The target is an acylphosphatase from Sinobacterium.

Target sequence: MTNTMGTIHGVISGKVQGVWYRRFVEHEAGLYDIHGYAKNLDNGSVEIMLTGEAEQLHEMVKQLIVGPENSRVDKIEITPQRYTELEGFQIL

Starting minibinder sequence: EEEIKVVIEAREKDKKEEIAKIIKQQLKKLIRAIENEGLSEEEIEEYEFMIEILTGMYEDYAKEIAQ

The predicted pose of the binder on its target:
Amino acid sequence: MTNTMGTIHGVISGKVQGVWYRRFVEHEAGLYDIHGYAKNLDNGSVEIMLTGEAEQLHEMVKQLIVGPENSRVDKIEITPQRYTELEGFQIL
Amino acid sequence: EEEIKVVIEAREKDKKEEIAKIIKQQLKKLIRAIENEGLSEEEIEEYEFMIEILTGMYEDYAKEIAQ
């Protein structure tokens, strides 16, 4: 199976603000060599943009479904996204 | 330009079997969209990337369930 580089966009709903979720996403991104951002939305969800290899992204998304201690992930919505060159990982 | 959302209802996340079922359903939707909806070449590449991610997740969950 070929690993390709690509980008996905996501919105994570549940108890995900004020529980260090964005820092969790940043940590996981570092483990899988994934770049992008995690941003708190006004509606209480967290938006993510993740760029990396498909093999690494599938591992990372599995972890994001679980989330850190004290979070409760109710729903993850991910959508295909035009490839976006992103440097590092930002908490927004 | 029209996004297809892959939605995983994580309240059913207590069971890997339910997540795997949801992923398989989403894979079928993406494959049908490529076959039937007149997507541009760029959209097909984006959808195929998503299919690659979901396939990897499905295979992992299937292995974990079988153990």

Every structure and outcome here is a computer prediction, with no laboratory measurement behind it.

Q: Binder Glu9, in the strand, rests against target Lys75, while Ile19, in the first helix, has no lasting target contact. How would you describe the impact of Glu9 to Asp with Ile19 to Leu on predicted binding?

A: Positive, most likely, and this design becomes the parent sequence. The shorter Asp9 only grazes target Asp74, Leu19 stays off the interface, and binder Met50 loses contact with target Thr79. These contacts do not explain the gain.

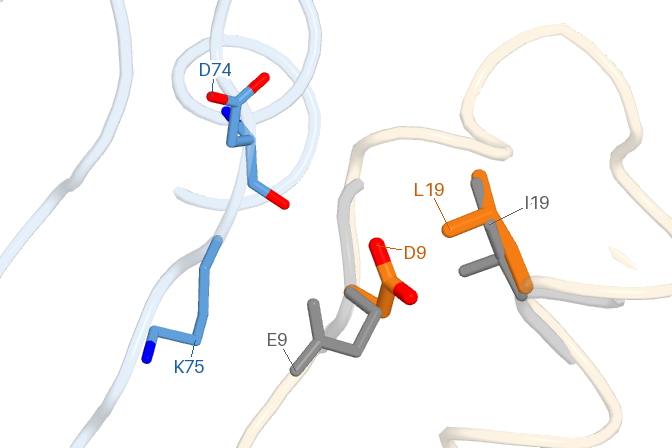
Glu9 to Asp and Ile19 to Leu, shown with target Asp74 and Lys75; in close-ups, old side chains are gray, new ones orange and target residues blue. Throughout, dashed lines are the polar contacts of just the one model drawn; only those that persist from model to model count as bonds in the text.

Q: Binder Lys5, in a loop, lies against target Glu77, and Tyr58 makes no consistent target contact. Is Lys5 to Pro with Tyr58 to Phe harmful or helpful to the modelled complex?

A: Neither; roughly neutral, so the parent sequence stays. Pro5 brushes target Ile78 and Thr79, Phe58 remains uninvolved, and binder Met50 regains Thr79. The lysine's contact appears dispensable.

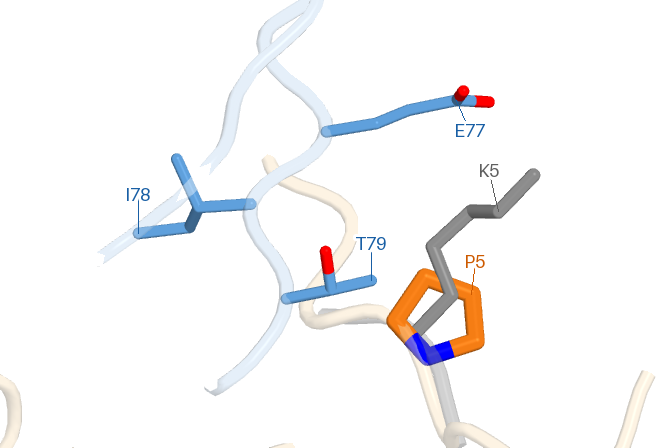
Lys5 to Pro, with target Glu77, Ile78 and Thr79.

Q: Binder Lys5 touches target Glu77, and Val7, in the strand, touches Lys75 and Glu77. True or false: Lys5 to Pro with Val7 to Ile strengthens predicted binding.

A: False; it is essentially unchanged, and neither edit is kept. Pro5 meets target Glu77, Ile7 retains only Lys75, and binder Met50 again reaches target Thr79. Valine and isoleucine are both branched and well suited to strands, which may make them interchangeable here.

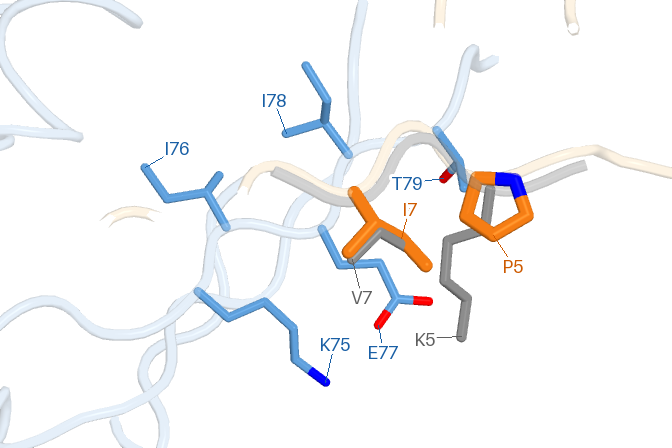
Val7 to Ile and Lys5 to Pro, with target Lys75 through Thr79.

Q: Binder Arg11 touches target Asp74 and shares a backbone hydrogen bond with it. Binder Asp60 forms a salt bridge with target Lys62 and a hydrogen bond to His58, but lies near the like-charged Glu59. What impact do Arg11 to Asp and Asp60 to Asn have on predicted binding?

A: Negative, most likely; both are dropped. Asp11 hardly reaches target Asp74, and binder Ala10 no longer nestles against it. Asn60 hydrogen-bonds to target Glu59 and still touches Lys62, but loses the salt bridge and the His58 bond. Either the added acid near Asp74 or the lost charge near Lys62 could be responsible.

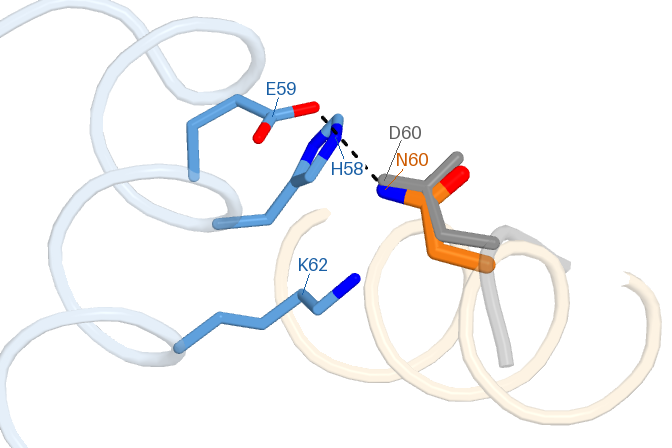
Asp60 to Asn, with target His58, Glu59 and Lys62.

Q: In the binder's opening loop, Glu3 grazes target Thr79 and Lys5 rests on Glu77. Is Glu3 to Ala with Lys5 to Pro harmful or helpful to the modelled complex?

A: Helpful, and this is the new parent sequence. Ala3 settles against target Pro80, Pro5 skims Ile78 and Thr79, and binder Met50 recovers Thr79, although binder Glu42 and Glu46 each give up an interaction with target Arg82. A small nonpolar side chain plausibly suits the Pro80 ring. Pro5 brought no gain with other partners, which points toward Ala3 or the combination, but Ala3 is not tested alone.

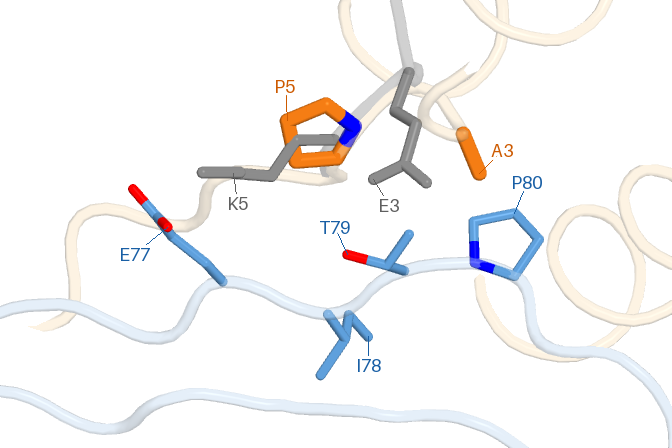
Lys5 to Pro and Glu3 to Ala, with target Glu77 through Pro80.

Q: Binder Ile4 lightly touches target Ile78, Thr79 and Pro80, while Glu46, in the second helix, lies against Gln81 and Arg82. True or false: Ile4 to Lys with Glu46 to Gln strengthens predicted binding.

A: False; it stays about level, and the parent sequence stands. Lys4 only brushes target Thr79, and Gln46 shifts to Pro80 and Gln81. Both sites seem peripheral enough to tolerate a change of charge.

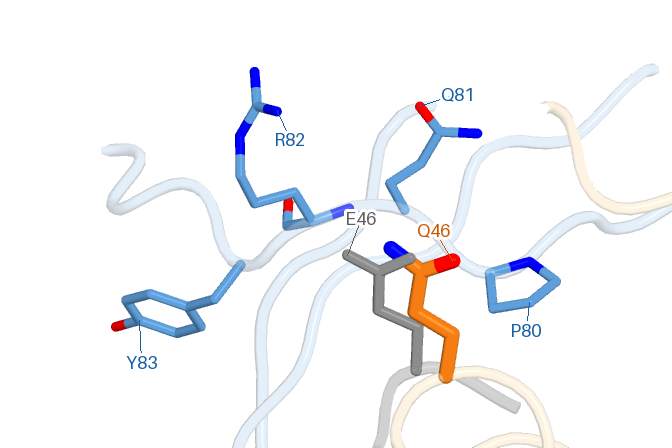
Glu46 to Gln, with target Pro80 through Tyr83.

Q: Binder Leu27, in the first helix, has no regular target partner, and Glu46 touches target Gln81 and Arg82. How would you describe the impact of Leu27 to Ile with Glu46 to Gln on predicted binding?

A: Negligible, most likely, so neither is adopted. Ile27 stays off the interface, Gln46 touches only target Gln81, and binder Phe49 loses target Ile8. This second neutral result suggests that position 46 does not need an acid.

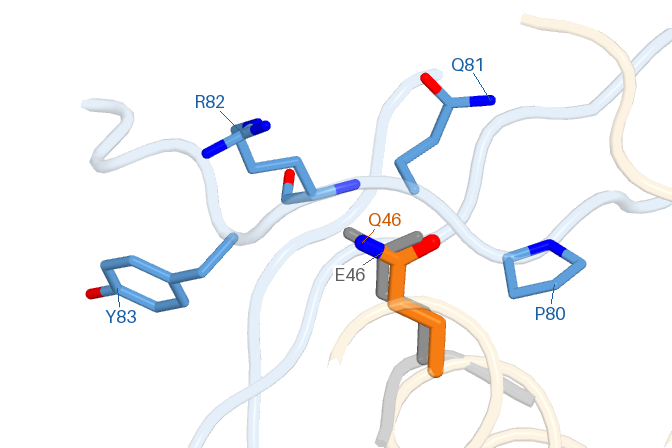
Glu46 to Gln, beside target Pro80, Gln81, Arg82 and Tyr83.

Q: Binder Glu42 forms a salt bridge with target Arg82, and Glu52 leans on Ala54. Is Glu42 to Lys with Glu52 to Ala harmful or helpful to the modelled complex?

A: Neither; roughly neutral, and the parent sequence is retained. Lys42 and Ala52 make only glancing contact with the same partners, and binder Phe49 loses target Thr4. Even charge reversal is tolerated, so the Arg82 salt bridge probably contributes little.

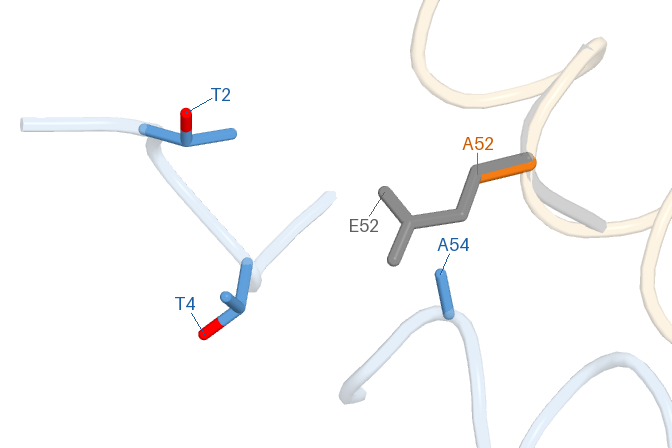
Glu52 to Ala, with target Thr2, Thr4 and Ala54.

Q: Binder Ile53 sits against Ala54, Leu57 and His58 of a target helix, and binder Met57 against its His58, Val61 and Lys62. True or false: Ile53 to Phe with Met57 to Trp strengthens predicted binding.

A: False; it gets much weaker, and both edits are discarded. Phe53 leaves target Ala54 and adds Ile8, Val61 and Ile78, while Trp57 adds Ile65. Meanwhile the binder's strand suffers: Val6 loses its side-chain contact with target Ile78, binder Ile8 loses Ile65, and Arg11 loses its backbone bond to Asp74. The large rings may crowd the strand out of place despite reaching more of the target.

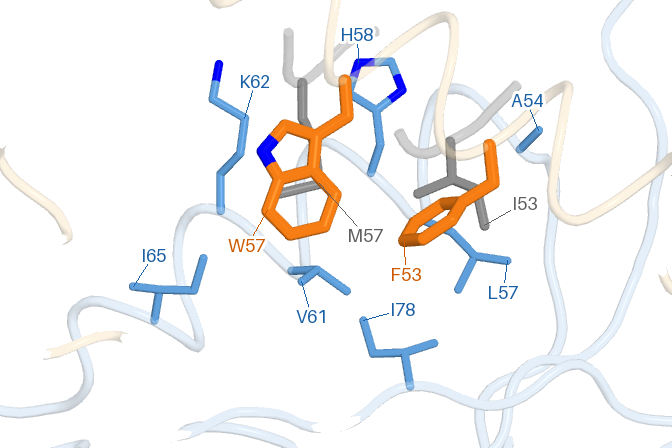
Ile53 to Phe and Met57 to Trp, with target Ala54, Leu57, His58, Val61, Lys62, Ile65 and Ile78.

Q: Binder Arg11 touches and backbone-bonds to target Asp74, and Ile53 covers target Ala54, Leu57 and His58. What impact do Arg11 to Gln and Ile53 to Glu have on predicted binding?

A: Strongly negative, most likely; neither carries forward. Gln11 touches target Asp74 without the backbone bond, and Glu53 keeps Leu57 and His58 but loses Ala54. Placing a charge against a largely nonpolar patch is a plausible cost, though Gln11 may share the blame.

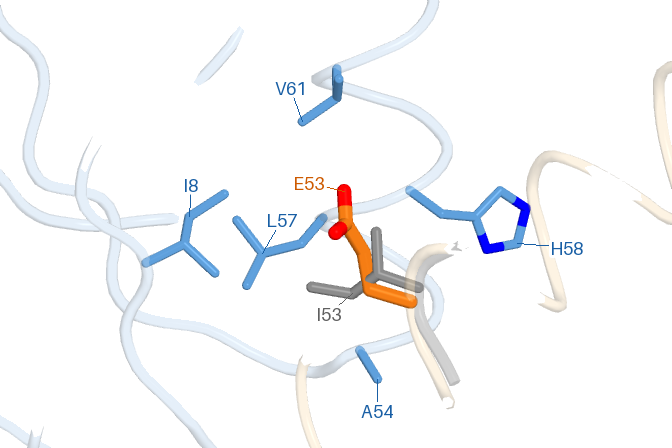
Ile53 to Glu, with target Ile8, Ala54, Leu57, His58 and Val61.

Q: Binder Arg11 lies against target Asp74, their backbones hydrogen-bonded, and Glu52 touches target Ala54. Is Arg11 to Tyr with Glu52 to His harmful or helpful to the modelled complex?

A: Harmful, so the parent sequence holds. Tyr11 preserves the backbone bond, but neither it nor binder Ala10 fits snugly against target Asp74. His52 keeps target Ala54 and adds Thr2. The backbone bond may be insufficient without arginine's flexible, positive side chain, although the histidine could also matter.

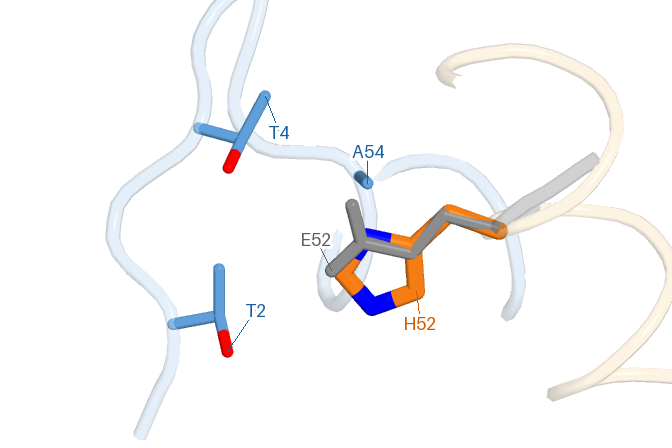
Glu52 to His, with target Thr2, Thr4 and Ala54.

Q: Binder Val6 meets target Ile78 through both its side chain and a backbone hydrogen bond, and Met57 lies on target His58, Val61 and Lys62. True or false: Val6 to Ala with Met57 to Phe strengthens predicted binding.

A: False; it falls sharply, and the design is set aside. Ala6 keeps only the backbone bond, and Phe57 trades target His58 for Ile65. Binder Ile8 loses Ile65, as in the Trp57 design, and binder Asp60 and Tyr61 no longer press against target Lys62. A rigid ring at 57 may displace its neighbours while alanine leaves a gap at 6.

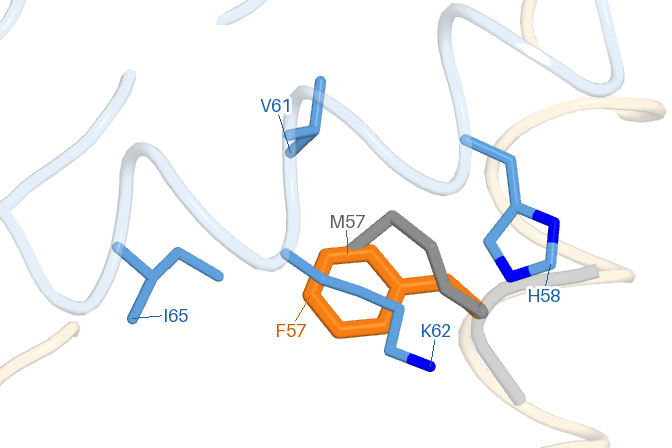
Met57 to Phe, with target His58, Val61, Lys62 and Ile65.

Q: Binder Arg11 has its contact and backbone bond with target Asp74, and Tyr47 rests on target Pro80. How would you describe the impact of Arg11 to Glu with Tyr47 to Leu on predicted binding?

A: Negative, most likely, and both are left behind. Glu11 brings a like charge close to target Asp74 and loses the backbone bond, while Leu47 scarcely reaches Pro80. Repulsion and the loss of an aromatic ring against proline are both credible costs. Four different designs replacing Arg11 have now fared worse, each with a second edit.

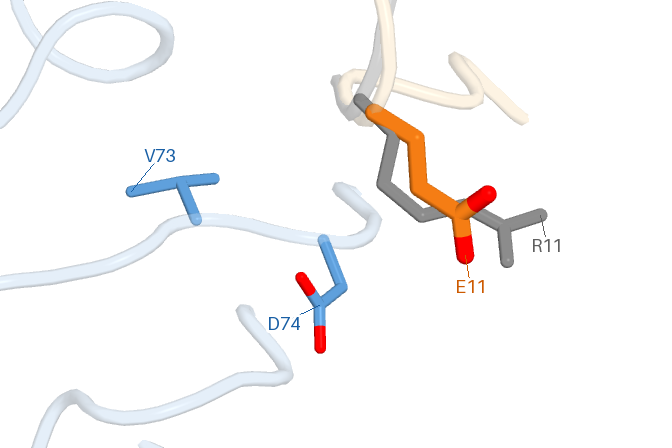
Arg11 to Glu, with target Val73 and Asp74.

Q: Binder Met50 contacts target Ile8, Ile78, Thr79 and Pro80, and Glu52 contacts Ala54. Is Met50 to Leu with Glu52 to Met harmful or helpful to the modelled complex?

A: Neither; roughly neutral, leaving the parent sequence in place. Leu50 keeps all but target Ile8, and Met52 moves to Thr4. Leucine probably preserves enough nonpolar bulk. Binder Arg11 loses its backbone bond here, so that bond alone seems not to decide the outcome.

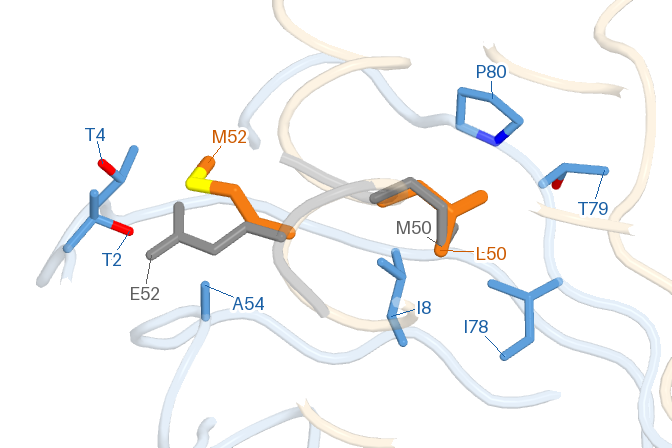
Met50 to Leu and Glu52 to Met, with target Thr2, Thr4, Ile8, Ala54, Ile78, Thr79 and Pro80.

Q: Binder Glu42 pairs with the charge of target Arg82, and Glu52 sits by Ala54. True or false: Glu42 to Trp with Glu52 to Phe strengthens predicted binding.

A: False; it gets weaker, and neither edit stays. Trp42 just grazes target Arg82, while Phe52 spreads over Thr2, Ala54 and Glu55. Binder Phe49 loses target Glu53, and Met50 loses target Ile8. Since Lys42 gave up the salt bridge harmlessly, added bulk is a likelier cause, though either ring could be at fault.

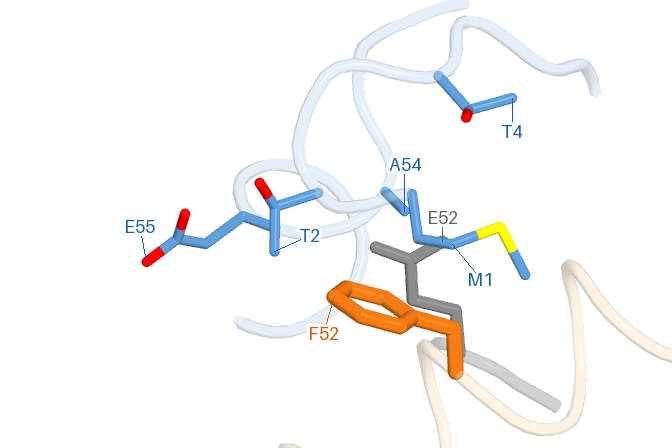
Glu52 to Phe, with target Met1, Thr2, Thr4, Ala54 and Glu55.

Q: Binder Val6 lies against target Ile78 and backbone-bonds to it, and Glu52 touches target Ala54. What impact do Val6 to Asn and Glu52 to Asp have on predicted binding?

A: Negative, most likely; the parent sequence remains. Asn6 keeps both interactions, and Asp52 only skims target Ala54. Ala52 tolerated a similar loss of contact, so suspicion falls on the polar asparagine beside nonpolar Ile78. Aspartate's poor helix-forming tendency could also contribute.

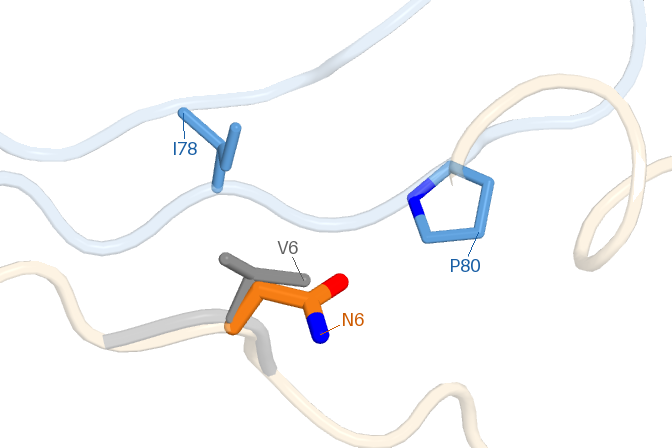
Val6 to Asn, with target Ile78 and Pro80.

Q: Binder Ala10 tucks against target Val73 and Asp74, with a backbone bond to the latter, and Glu64 forms a salt bridge with target Lys62. Is Ala10 to Arg with Glu64 to Gln harmful or helpful to the modelled complex?

A: Very harmful, and both are rejected. Arg10 keeps the alanine's interactions, reaches target Ile65 and hydrogen-bonds to its backbone, while Gln64 loses steady contact with the target. The missing salt bridge, or a long charged chain among nonpolar residues, could explain the drop.

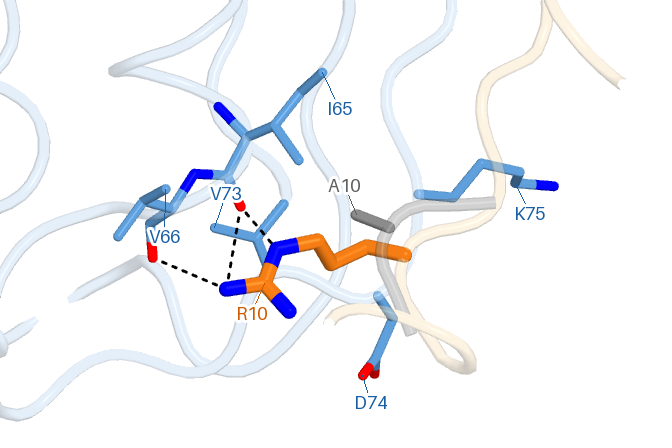
Ala10 to Arg, with target Ile65, Val66, Val73, Asp74 and Lys75.

Q: Binder Ile8 touches target Ile65 and backbone-bonds to Ile76, and Met57 contacts target His58, Val61 and Lys62. True or false: Ile8 to Phe with Met57 to Leu strengthens predicted binding.

A: False; it gets weaker, so neither is kept. Phe8 adds side-chain contact with target Ile76 and Ile78, Leu57 keeps methionine's partners, and binder Arg11 loses its backbone bond to target Asp74. The ring may overfill the space, or branched leucine may fit less well than flexible methionine.

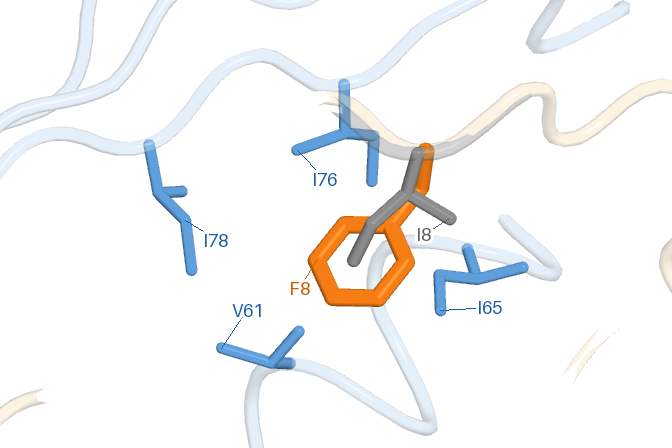
Ile8 to Phe, with target Val61, Ile65, Ile76 and Ile78.

The best design overall carries Glu3 to Ala, Lys5 to Pro, Glu9 to Asp and Ile19 to Leu. It is predicted to bind better than the start, with a confidently modelled interface.

Final sequence: EEAIPVVIDAREKDKKEELAKIIKQQLKKLIRAIENEGLSEEEIEEYEFMIEILTGMYEDYAKEIAQ

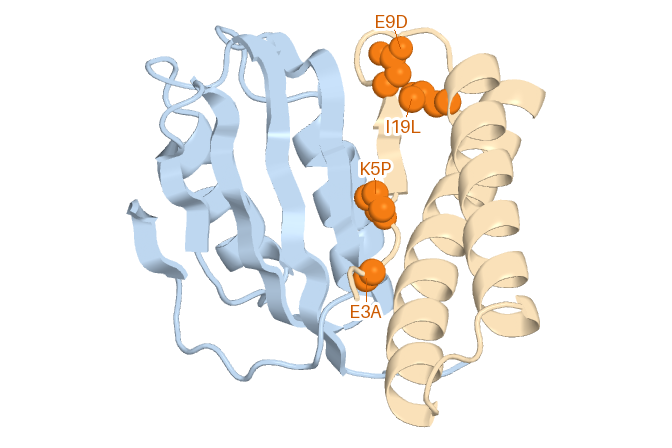
The final complex, with the target pale blue, the binder pale orange and side chains that differ from the start as orange spheres.

The predictions favor a binder that pairs a strand with the target's strand and lays a helix alongside. Binder Val6, Ile8, Ala10 and Arg11 make backbone hydrogen bonds to target Ile78, Ile76 and Asp74. The preferred side chains are branched and nonpolar at 6 and 8, small at 10, and arginine at 11, with Ala3 nearby against target Pro80.

On the binder's helix, the predictions favor medium-sized nonpolar residues: methionine or leucine at 50, isoleucine at 53 and methionine at 57. Phe49, never edited, spans the target's Thr4 to Ile8 region and the start of the helix at Ala54. Tyr47 against target Pro80, and Asp60 and Glu64 paired with target Lys62, appear worth keeping, whereas binder positions 4, 7, 42, 46 and 52 accept some variation.

Because the edits come in pairs, these preferences are inferences. The modelled results argue against aromatic rings at binder positions 8, 52, 53 and 57, polar or charged groups at 6, 10 and 53, and an acid facing target Asp74 from position 11. They favor preserving the close fit of strand and helix over adding contacts with larger side chains.